# Reshaping an antibody against a Streptomyces helix-turn-helix protein

The target is a sigma factor-like helix-turn-helix DNA-binding protein from Streptomyces.

Target sequence: MCWRQATPLDAPGENPIGEEDRQLLILLVSGLKDEAIARQLGWSVRTMRRRMSRLLESLGAANRFQAGVIAARSGWL

Starting antibody Fv, with heavy (HC) and light (LC) chains each numbered sequentially: VH: DVKLQESGGGLVQPGGSLKLSCAASGFTFSSYNMSWVRQTPEKRLEWVAYIGIYLNLKYYPDTVKGRFTISRDNAKNTLYLQMNSLKEDTAMYYCARGAGYSSSGSGMDVWGAGTTVTVSS VL: DIQMTQSPSSLSASLGGKVTITCKASQDIIDVLAWYQHKPGKGPRLLIHYADELAPGIPSRFSGSGSGRDYSFSISNLEPEDIATYYCLQNRNGRTFGGGTKLEIK

Structure prediction before any mutation:
Amino acid sequence: MCWRQATPLDAPGENPIGEEDRQLLILLVSGLKDEAIARQLGWSVRTMRRRMSRLLESLGAANRFQAGVIAARSGWL
Amino acid sequence: DVKLQESGGGLVQPGGSLKLSCAASGFTFSSYNMSWVRQTPEKRLEWVAYIGIYLNLKYYPDTVKGRFTISRDNAKNTLYLQMNSLKEDTAMYYCARGAGYSSSGSGMDVWGAGTTVTVSS
Amino acid sequence: DIQMTQSPSSLSASLGGKVTITCKASQDIIDVLAWYQHKPGKGPRLLIHYADELAPGIPSRFSGSGSGRDYSFSISNLEPEDIATYYCLQNRNGRTFGGGTKLEIK
């Protein structure tokens, strides 16, 4: 029901995900700890945590699990 | 120009109900997460409700959970707060725009001027 | 719940001077902290997010710093328009404001 609202990221291509955000989401859903995620992206742990926090906030997700569900439903994975 | 305007405040008896509205203009309302924040008579700011743009996600602190309901009508560019079973809820209520995916910032970056709710016998 | 302890609760300073306000979180908030300015009759104004990043359009005389549980906010070259109440907000888990700091300029 609420999915009928003009949600800009419901459909692929309306607001395409940035590649760095997509890579972060892929690593998030793989279950890696923060240090491993940061290492794979070539970032410091602080940078990864700040980018993760921004991504969660922009998606309206309270936790990483919800962000993963949003990403899966939006076809970004 | 980006604007939020709250309305619907007033005097209400304990146990009563009130519905607040927030009219948005100057931006793509449906692309932003939204919040209600209140300022108590003691001048404390308290977050009271949050609604996301995905999955119909809504969040409340324990102090209002079960009594307040946030909702939005993207076709009307309007945010709502239904407040029931009012008690220690006297405050100035603000509507605030959160981050959107295309936004470079975070936090609540646009706020209205607020609407006053007074719970008194 | 994450509690935020903001100090001082009030502050008086001279034009052109500098003030510093602090917020301490009850647990690590990994820099997910914002600073707001609030004037009577208006909604709060976002000044700083992620502890040290200026919001768009905010003058560089506003600054923030800190990490972990301990965060600071400073205003240099104080101007009359800076008379306001300032609040920190943590957004790591839920959303919790500090108690506020009322700034007066003498």
């Amino acid at each position: 029901m609420c999915w009928r609202q003009a949600t800009p990221l419901d459909a692929p291509g309306e607001n395409p995900i940035g590649e760095e955000d997509r890579q972060l989401l892929i690593l998030l859903v793989s279950g890696l700890k923060d240090e491993a995620i940061a290492r794979q992206l070539g970032w410091s742990v602080r940078t990864m945590r700040r980018r993760m926090s921004r991504l969660l906030e922009s998606l309206g997700a309270a936790n990483r699990f919800q962000a993963g569900v949003i990403a899966a439903r939006s076809g970004w994975l | 120009d980006v604007k939020l305007q709250e309305s619907g405040g007033g005097l209400v008896q304990p146990g009563g109900s009130l519905k607040l509205s927030c009219a948005a203009s100057g931006f793509t309302f449906s692309s932003y997460n939204m919040s209600w924040v209140r300022q108590t008579p003691e001048k404390r700011l308290e977050w009271v409700a949050y609604i996301g743009i995905y999955l119909n996600l809504k969040y409340y602190p324990d102090t209002v959970k079960g009594r307040f309901t946030i909702s939005r009508d993207n076709a009307k560019n309007t945010l709502y707060l239904q407040m029931n079973s009012l008690k220690e809820d006297t405050a100035m209520y603000y509507c605030a725009r959160g981050a959107g995916y295309s936004s470079s910032g975070s936090g609540m970056d646009v706020w209205g001027a607020g609407t006053t709710v007074t719970v008194s016998s | 719940d994450i509690q935020m302890t903001q100090s001082p609760s009030s502050l008086s300073a001279s034009l052109g001077g500098k003030v510093t306000i602090t917020c301490k979180a009850s647990q690590d908030i990994i820099d997910v902290l914002a600073w707001y300015q609030h004037k009577p009759g208006k909604g709060p104004r976002l000044l700083i997010h992620y502890a040290d990043e200026l919001a768009p359009g905010i003058p560089s005389r506003f600054s923030g710093s800190g990490s972990g549980r301990d965060y600071s906010f400073s205003i240099s070259n104080l101007e009359p328009e800076d008379i306001a109440t300032y609040y920190c907000l943590q957004n790591r888990n839920g959303r919790t404001f500090g108690g506020g700091t009322k700034l007066e300029i003498k």

All structures and binding outcomes here are computed predictions, not laboratory measurements.

## The CDR-H2 loop

The first design makes the swaps HC S30D/I53M/Y54T and is predicted to bind far worse than the start, which remains the parent (the best design so far). In the parent, HC Tyr54 rests against the target's hydrophobic Leu9, Leu59 and Ile70, while HC Ser30 and Ile53 make little or no contact. The variant cannot be placed reliably, but threonine may be too small to cover that patch.

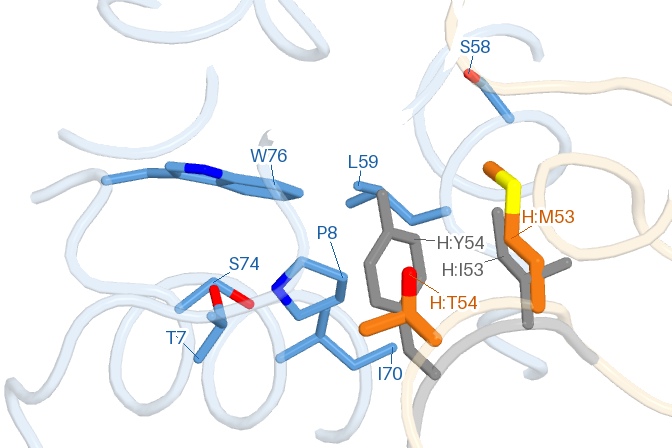
HC Y54T/I53M near target Ser58, Leu59 and Ile70, with old side chains gray, new ones orange and target residues blue. In every panel, a dashed line is a polar contact in that particular model; the description keeps to bonds found in a majority of the models.

Next comes HC S30T/Y54A with LC D52N, a large predicted loss. Alanine removes the ring of HC Tyr54, and asparagine removes the charge that pairs LC Asp52 with target Arg50. Either could matter, and no trustworthy complex emerges to settle it.

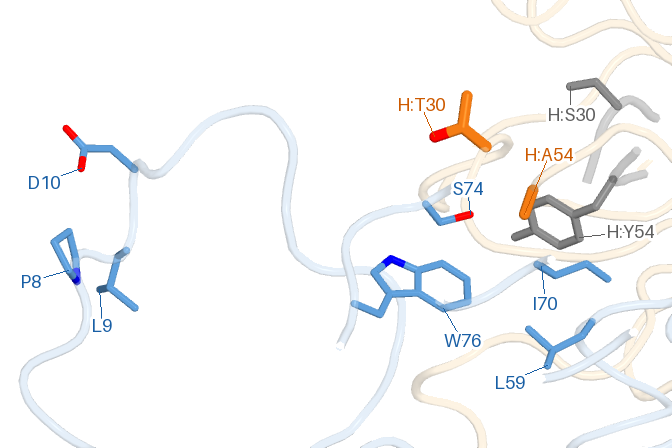
HC Y54A/S30T with target Leu9, Leu59 and Ile70.

## Around target Glu57

HC A99P/S104D with LC N91H outperforms the parent in silico and replaces it. In CDR-H3, HC Pro99 keeps alanine's contact with target Glu57 and adds target Ser58. In CDR-L3, LC His91 packs against and hydrogen-bonds to target Glu57, which asparagine only grazed. HC Asp104 has no steady partner. The closer fit plausibly outweighs a lost backbone hydrogen bond from HC Gly107.

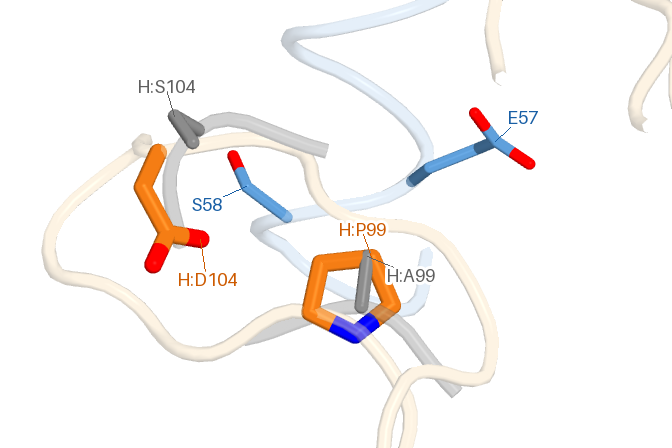
HC A99P/S104D beside target Glu57 and Ser58.

With HC N33T/Y54N and LC Y50W/H91K, computed binding goes down. The antibody adopts a different pose, giving up the hydrogen bonds from HC Asn33, LC Tyr50 and LC His91 to target Glu57. HC Asn54 merely brushes target Gln40, where tyrosine had covered target Leu59, Ile70 and Trp76.

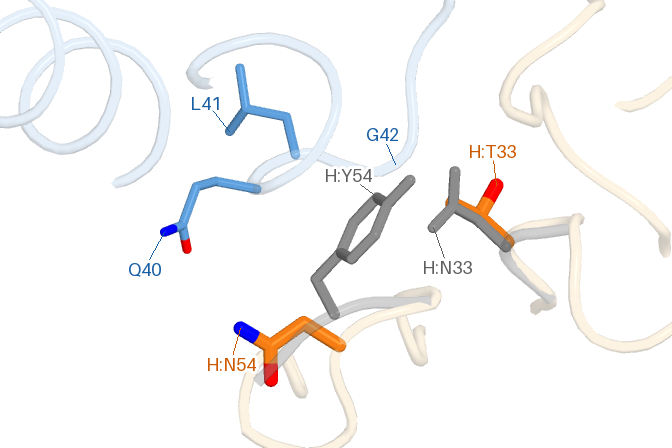
HC Y54N/N33T near target Gln40, Leu41 and Gly42, with the old binder laid onto the new pose.

## CDR-H3 and the target's N-terminal stretch

HC Y101R/S102R/S106G brings a predicted gain and becomes the parent. HC Tyr101 had only skimmed the target, and HC Ser102 had no steady contact. Now HC Arg101 forms a salt bridge with target Asp10, and HC Arg102 with target Glu14. Matching these acidic residues probably helps, though the flexible HC Gly106 may also contribute.

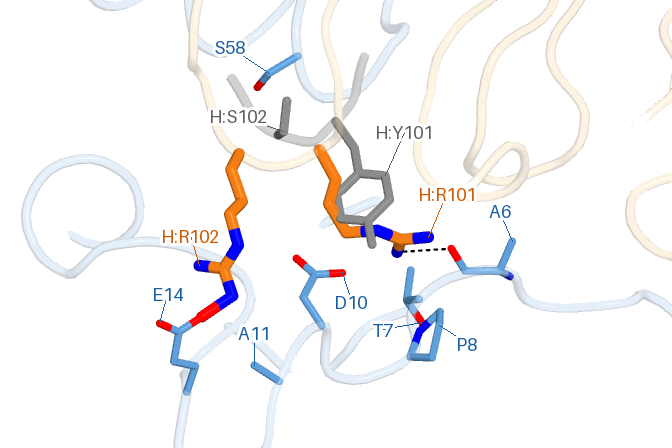
HC Y101R/S102R with target Asp10 and Glu14.

## The CDR-H2 and CDR-L2 contacts

Combining HC I53E/Y54D with LC Y50W sharply reduces predicted binding, and no dependable pose is found. HC Asp54 would bring a charge to a hydrophobic patch, where shedding water is costly. LC Trp50 also lacks the tyrosine hydroxyl suited to bonding with target Glu57.

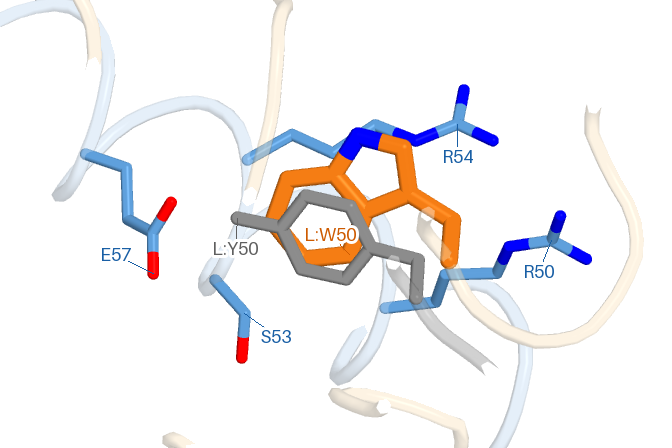
LC Y50W near target Arg50, Arg54 and Glu57.

HC S31G/L57G/Y59T underperforms the parent in silico. HC Tyr59 had hydrogen-bonded to target Gln66 and the backbone of target Gly60 and Ala62, while HC Leu57 leaned on that same glutamine. The shorter replacements keep none of this, probably for lack of reach. HC position 31 has no steady contact either way.

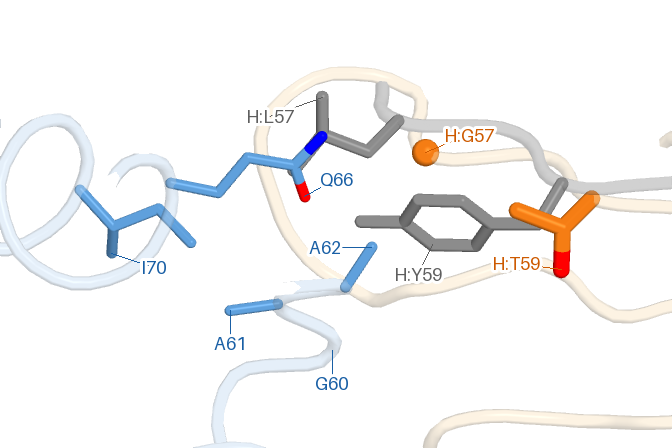
HC Y59T/L57G with target Gly60, Ala62 and Gln66.

HC G106K with LC I30M/Y50R is predicted to bind far worse. In the parent, LC Ile30 lies against target Arg49 and LC Tyr50 against target Arg54. Extra positive charge may be repelled by this arginine-rich helix, although the variant's placement is too uncertain to tell.

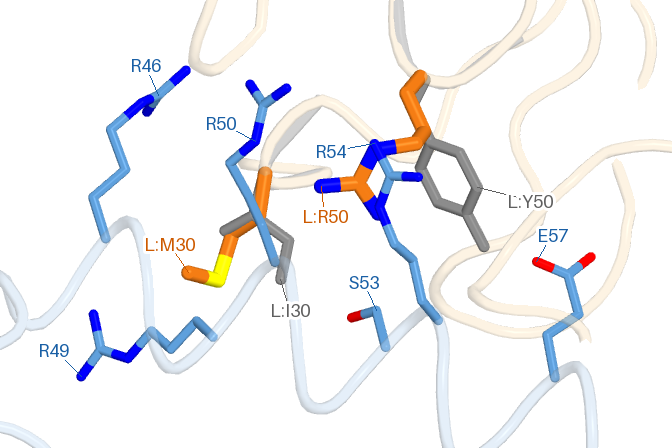
LC Y50R/I30M near target Arg49, Arg54 and Glu57, with the variant laid onto the parent's pose.

For HC P99N/R102H with LC Y50N, computed binding falls steeply. The swaps replace HC Pro99 and LC Tyr50, both partners of target Glu57, and trade the arginine paired with target Glu14 for a mostly neutral histidine. No convincing pose remains, perhaps because several supports go together.

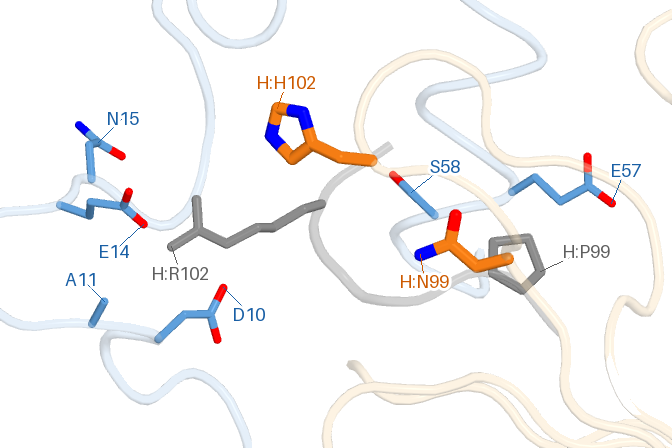
HC R102H/P99N near target Glu14 and Glu57, with the variant overlaid on the parent's pose.

## The surface around target Leu59 and Gly60

HC Y50R/Y54D/P99T/G100S gives a large predicted loss. The parent sets HC Tyr50 against target Gly60, HC Tyr54 on the hydrophobic patch and HC Pro99 against target Glu57. Charged or polar replacements probably pack less well, but their contacts cannot be modelled with confidence.

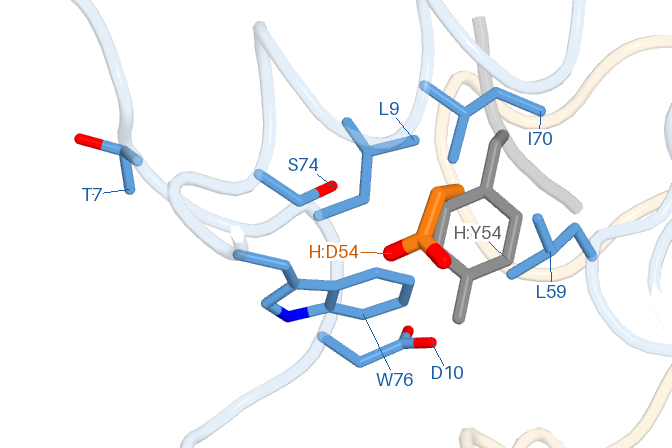
HC Y54D with target Leu59, Ile70 and Trp76.

HC Y50R/L55A/R101F underperforms by a wide margin in silico. HC Phe101 exchanges the salt bridge to target Asp10 for packing against target Leu59 and Trp76. Meanwhile, HC Ala55 loses leucine's hold on target Val69, Ile70 and Arg73, and HC Arg50 scarcely reaches target Gly60. The pose shifts and other contacts break, so any benefit from the phenylalanine could be masked.

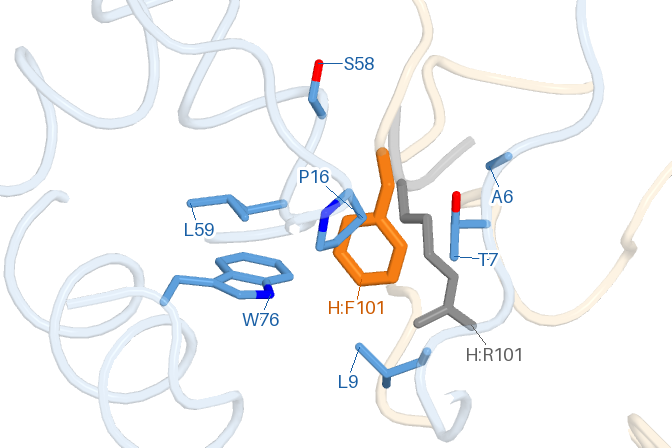
HC R101F near target Pro16, Leu59 and Trp76.

With HC Y54M/L57I/P99I, predicted binding is greatly reduced. HC Met54 still meets target Ile70 and Trp76 but misses target Leu59, and HC Ile57 only grazes target Gln66. HC Ile99 packs against target Glu57 and Ser58, yet HC Asn33 loses its bond to the latter's backbone. All the new side chains are hydrophobic, which suggests that shape matters too.

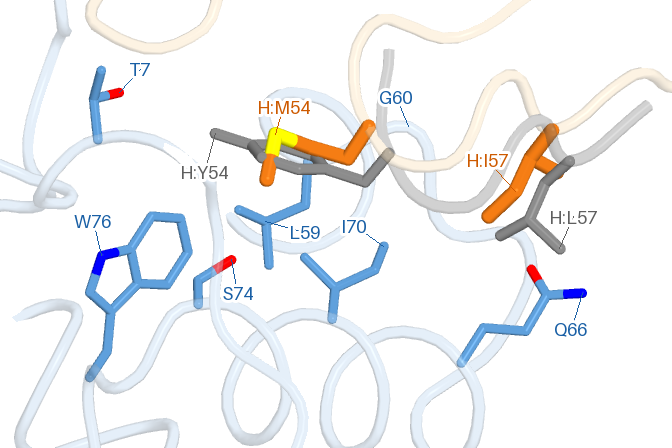
HC Y54M/L57I with target Leu59, Gln66, Ile70 and Trp76.

HC G52A/R101I/G107A with LC R95Y is predicted to bind better and becomes the parent. HC Ile101 gives up the salt bridge to target Asp10 and nestles among target Pro16, Ile17, Leu59 and Trp76, while the new methyl of HC Ala52 meets target Gly60. HC Ala107 and LC Tyr95 lose their predecessors' polar links to target Glu57, but the HC Gly105 backbone gains one to target Ser58. Added nonpolar packing seems to outweigh the losses, though no swap is tested alone.

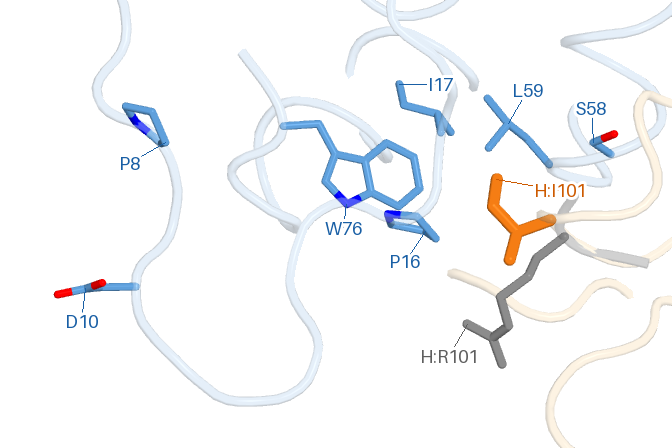
HC R101I among target Pro16, Ile17, Leu59 and Trp76.

Computed binding goes down with HC A52S/Y59F and LC D28E. HC Phe59 still packs against target Ala62, but without a hydroxyl it loses tyrosine's hydrogen bonds. In CDR-L1, LC Glu28 drops aspartate's salt bridge to target Arg46 despite having the same charge. New bonds from HC Ser52 to the backbone of target Leu59 and Gly60 apparently do not compensate.

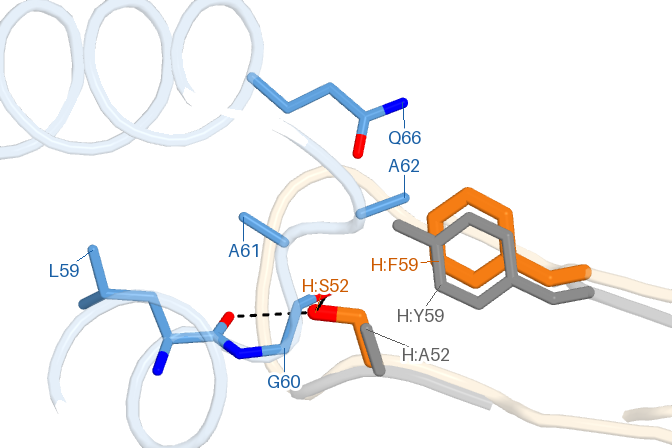
HC Y59F/A52S with target Leu59, Gly60, Ala62 and Gln66.

## The target's arginine-rich helix

HC G106R with LC I30L/Y50W produces a large predicted loss. HC Arg106 loses glycine's backbone bond to target Glu57. LC Trp50 stays against target Arg54 but also lets go of that glutamate. LC Leu30 only skims target Arg46, Arg49 and Arg50, where the differently branched isoleucine had packed.

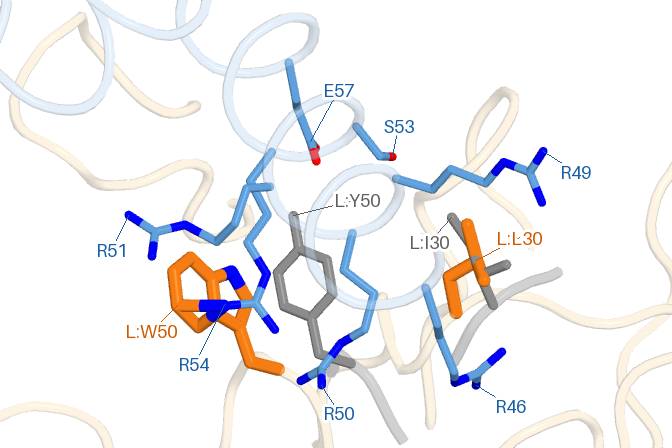
LC I30L/Y50W with target Arg46, Arg49, Arg50, Arg54 and Glu57.

## Along target Gln66 to Trp76

HC L55K/Y59R/P99I/G105A is predicted to bind much worse, with no reliable pose. Long, charged side chains replace HC Leu55, which lay on target Val69, Ile70 and Arg73, and the hydrogen-bonding HC Tyr59. Repulsion from target Arg73 is one possible cause, and a distorted CDR-H3 backbone is another.

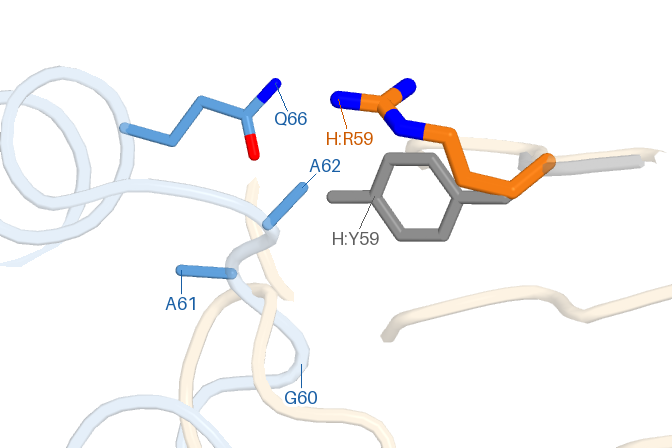
HC Y59R near target Gly60, Ala62 and Gln66, with the variant laid onto the parent's pose.

HC Y54F/L55A/D104V/G106A falls far behind the parent in silico. HC Phe54 keeps only target Ile70 from tyrosine's patch, and HC Ala55 makes no lasting contact. CDR-H3 also loses backbone hydrogen bonds to target Arg54, Glu57 and Ser58, so the missing tyrosine hydroxyl cannot be singled out.

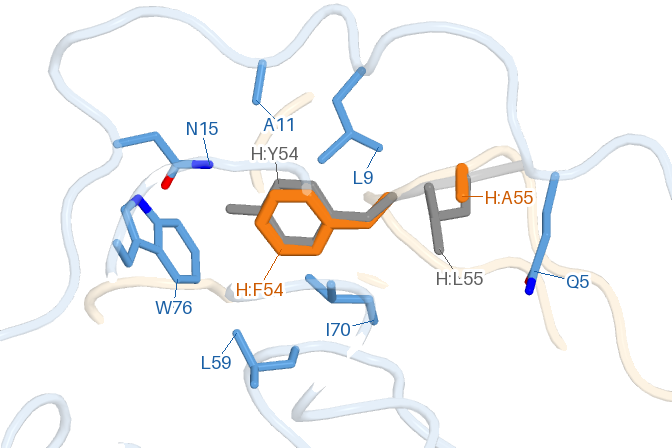
HC Y54F/L55A near target Leu59, Ile70 and Trp76, with the old binder laid onto the new pose.

With HC Y54R/Y59K and LC E53K, computed binding drops sharply. Both heavy-chain rings give way to flexible cations, and LC Lys53 reverses the charge that paired with target Arg54. The complex cannot be modelled convincingly, but lost packing and repulsion are plausible causes.

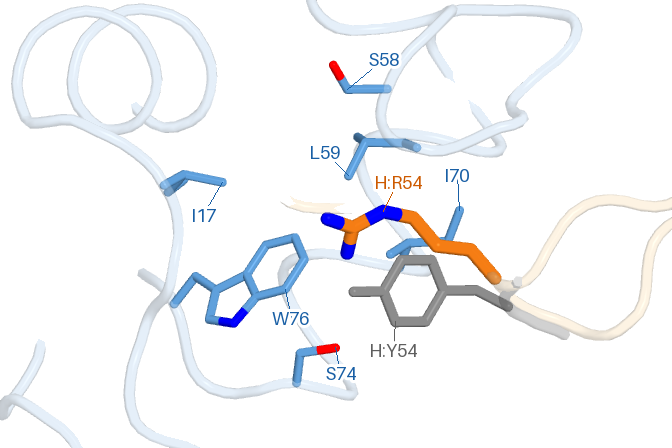
HC Y54R near target Leu59, Ile70 and Trp76, with the variant overlaid on the parent's pose.

## The whole interface

The best design carries HC G52A/A99P/Y101I/S102R/S104D/S106G/G107A and LC N91H/R95Y. It is predicted to bind far better than the start, with a confidently modelled interface.

Final sequence: VH: DVKLQESGGGLVQPGGSLKLSCAASGFTFSSYNMSWVRQTPEKRLEWVAYIAIYLNLKYYPDTVKGRFTISRDNAKNTLYLQMNSLKEDTAMYYCARGPGIRSDGGAMDVWGAGTTVTVSS VL: DIQMTQSPSSLSASLGGKVTITCKASQDIIDVLAWYQHKPGKGPRLLIHYADELAPGIPSRFSGSGSGRDYSFSISNLEPEDIATYYCLQHRNGYTFGGGTKLEIK

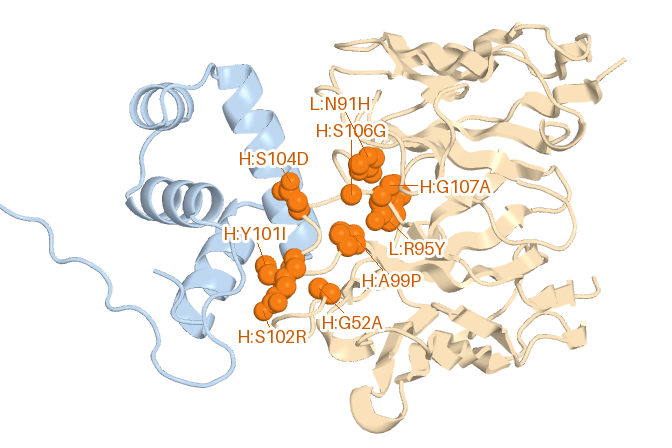
The final complex, with the target pale blue, the binder pale orange and side chains that differ from the start as orange spheres.

The predictions favor well-fitted hydrophobic side chains on the heavy chain: HC Tyr54 over target Leu59, Ile70 and Trp76, HC Leu55 against target Val69 and Ile70, and HC Ile101 reaching target Pro16 and Ile17. HC Tyr50 and the small HC Ala52 cover target Gly60, while HC Tyr59 supplies both a ring and a hydroxyl beside it.

Around target Glu57 and Ser58, they favor hydrogen bonds from HC Asn33, LC Tyr50, LC His91 and a glycine-rich CDR-H3 backbone, with HC Pro99 packed alongside. The target's arginine-rich helix suits the acidic LC Asp28, Asp31 and Glu53, plus the branched LC Ile30.

Because the swaps come in groups, individual roles remain inferences. Still, the predictions argue against replacing HC Tyr54, HC Tyr59 or LC Tyr50, even with other aromatics. They also discourage shrinking HC Leu55, enlarging HC Gly105 or Gly106, and pointing positive charge at the target's arginines.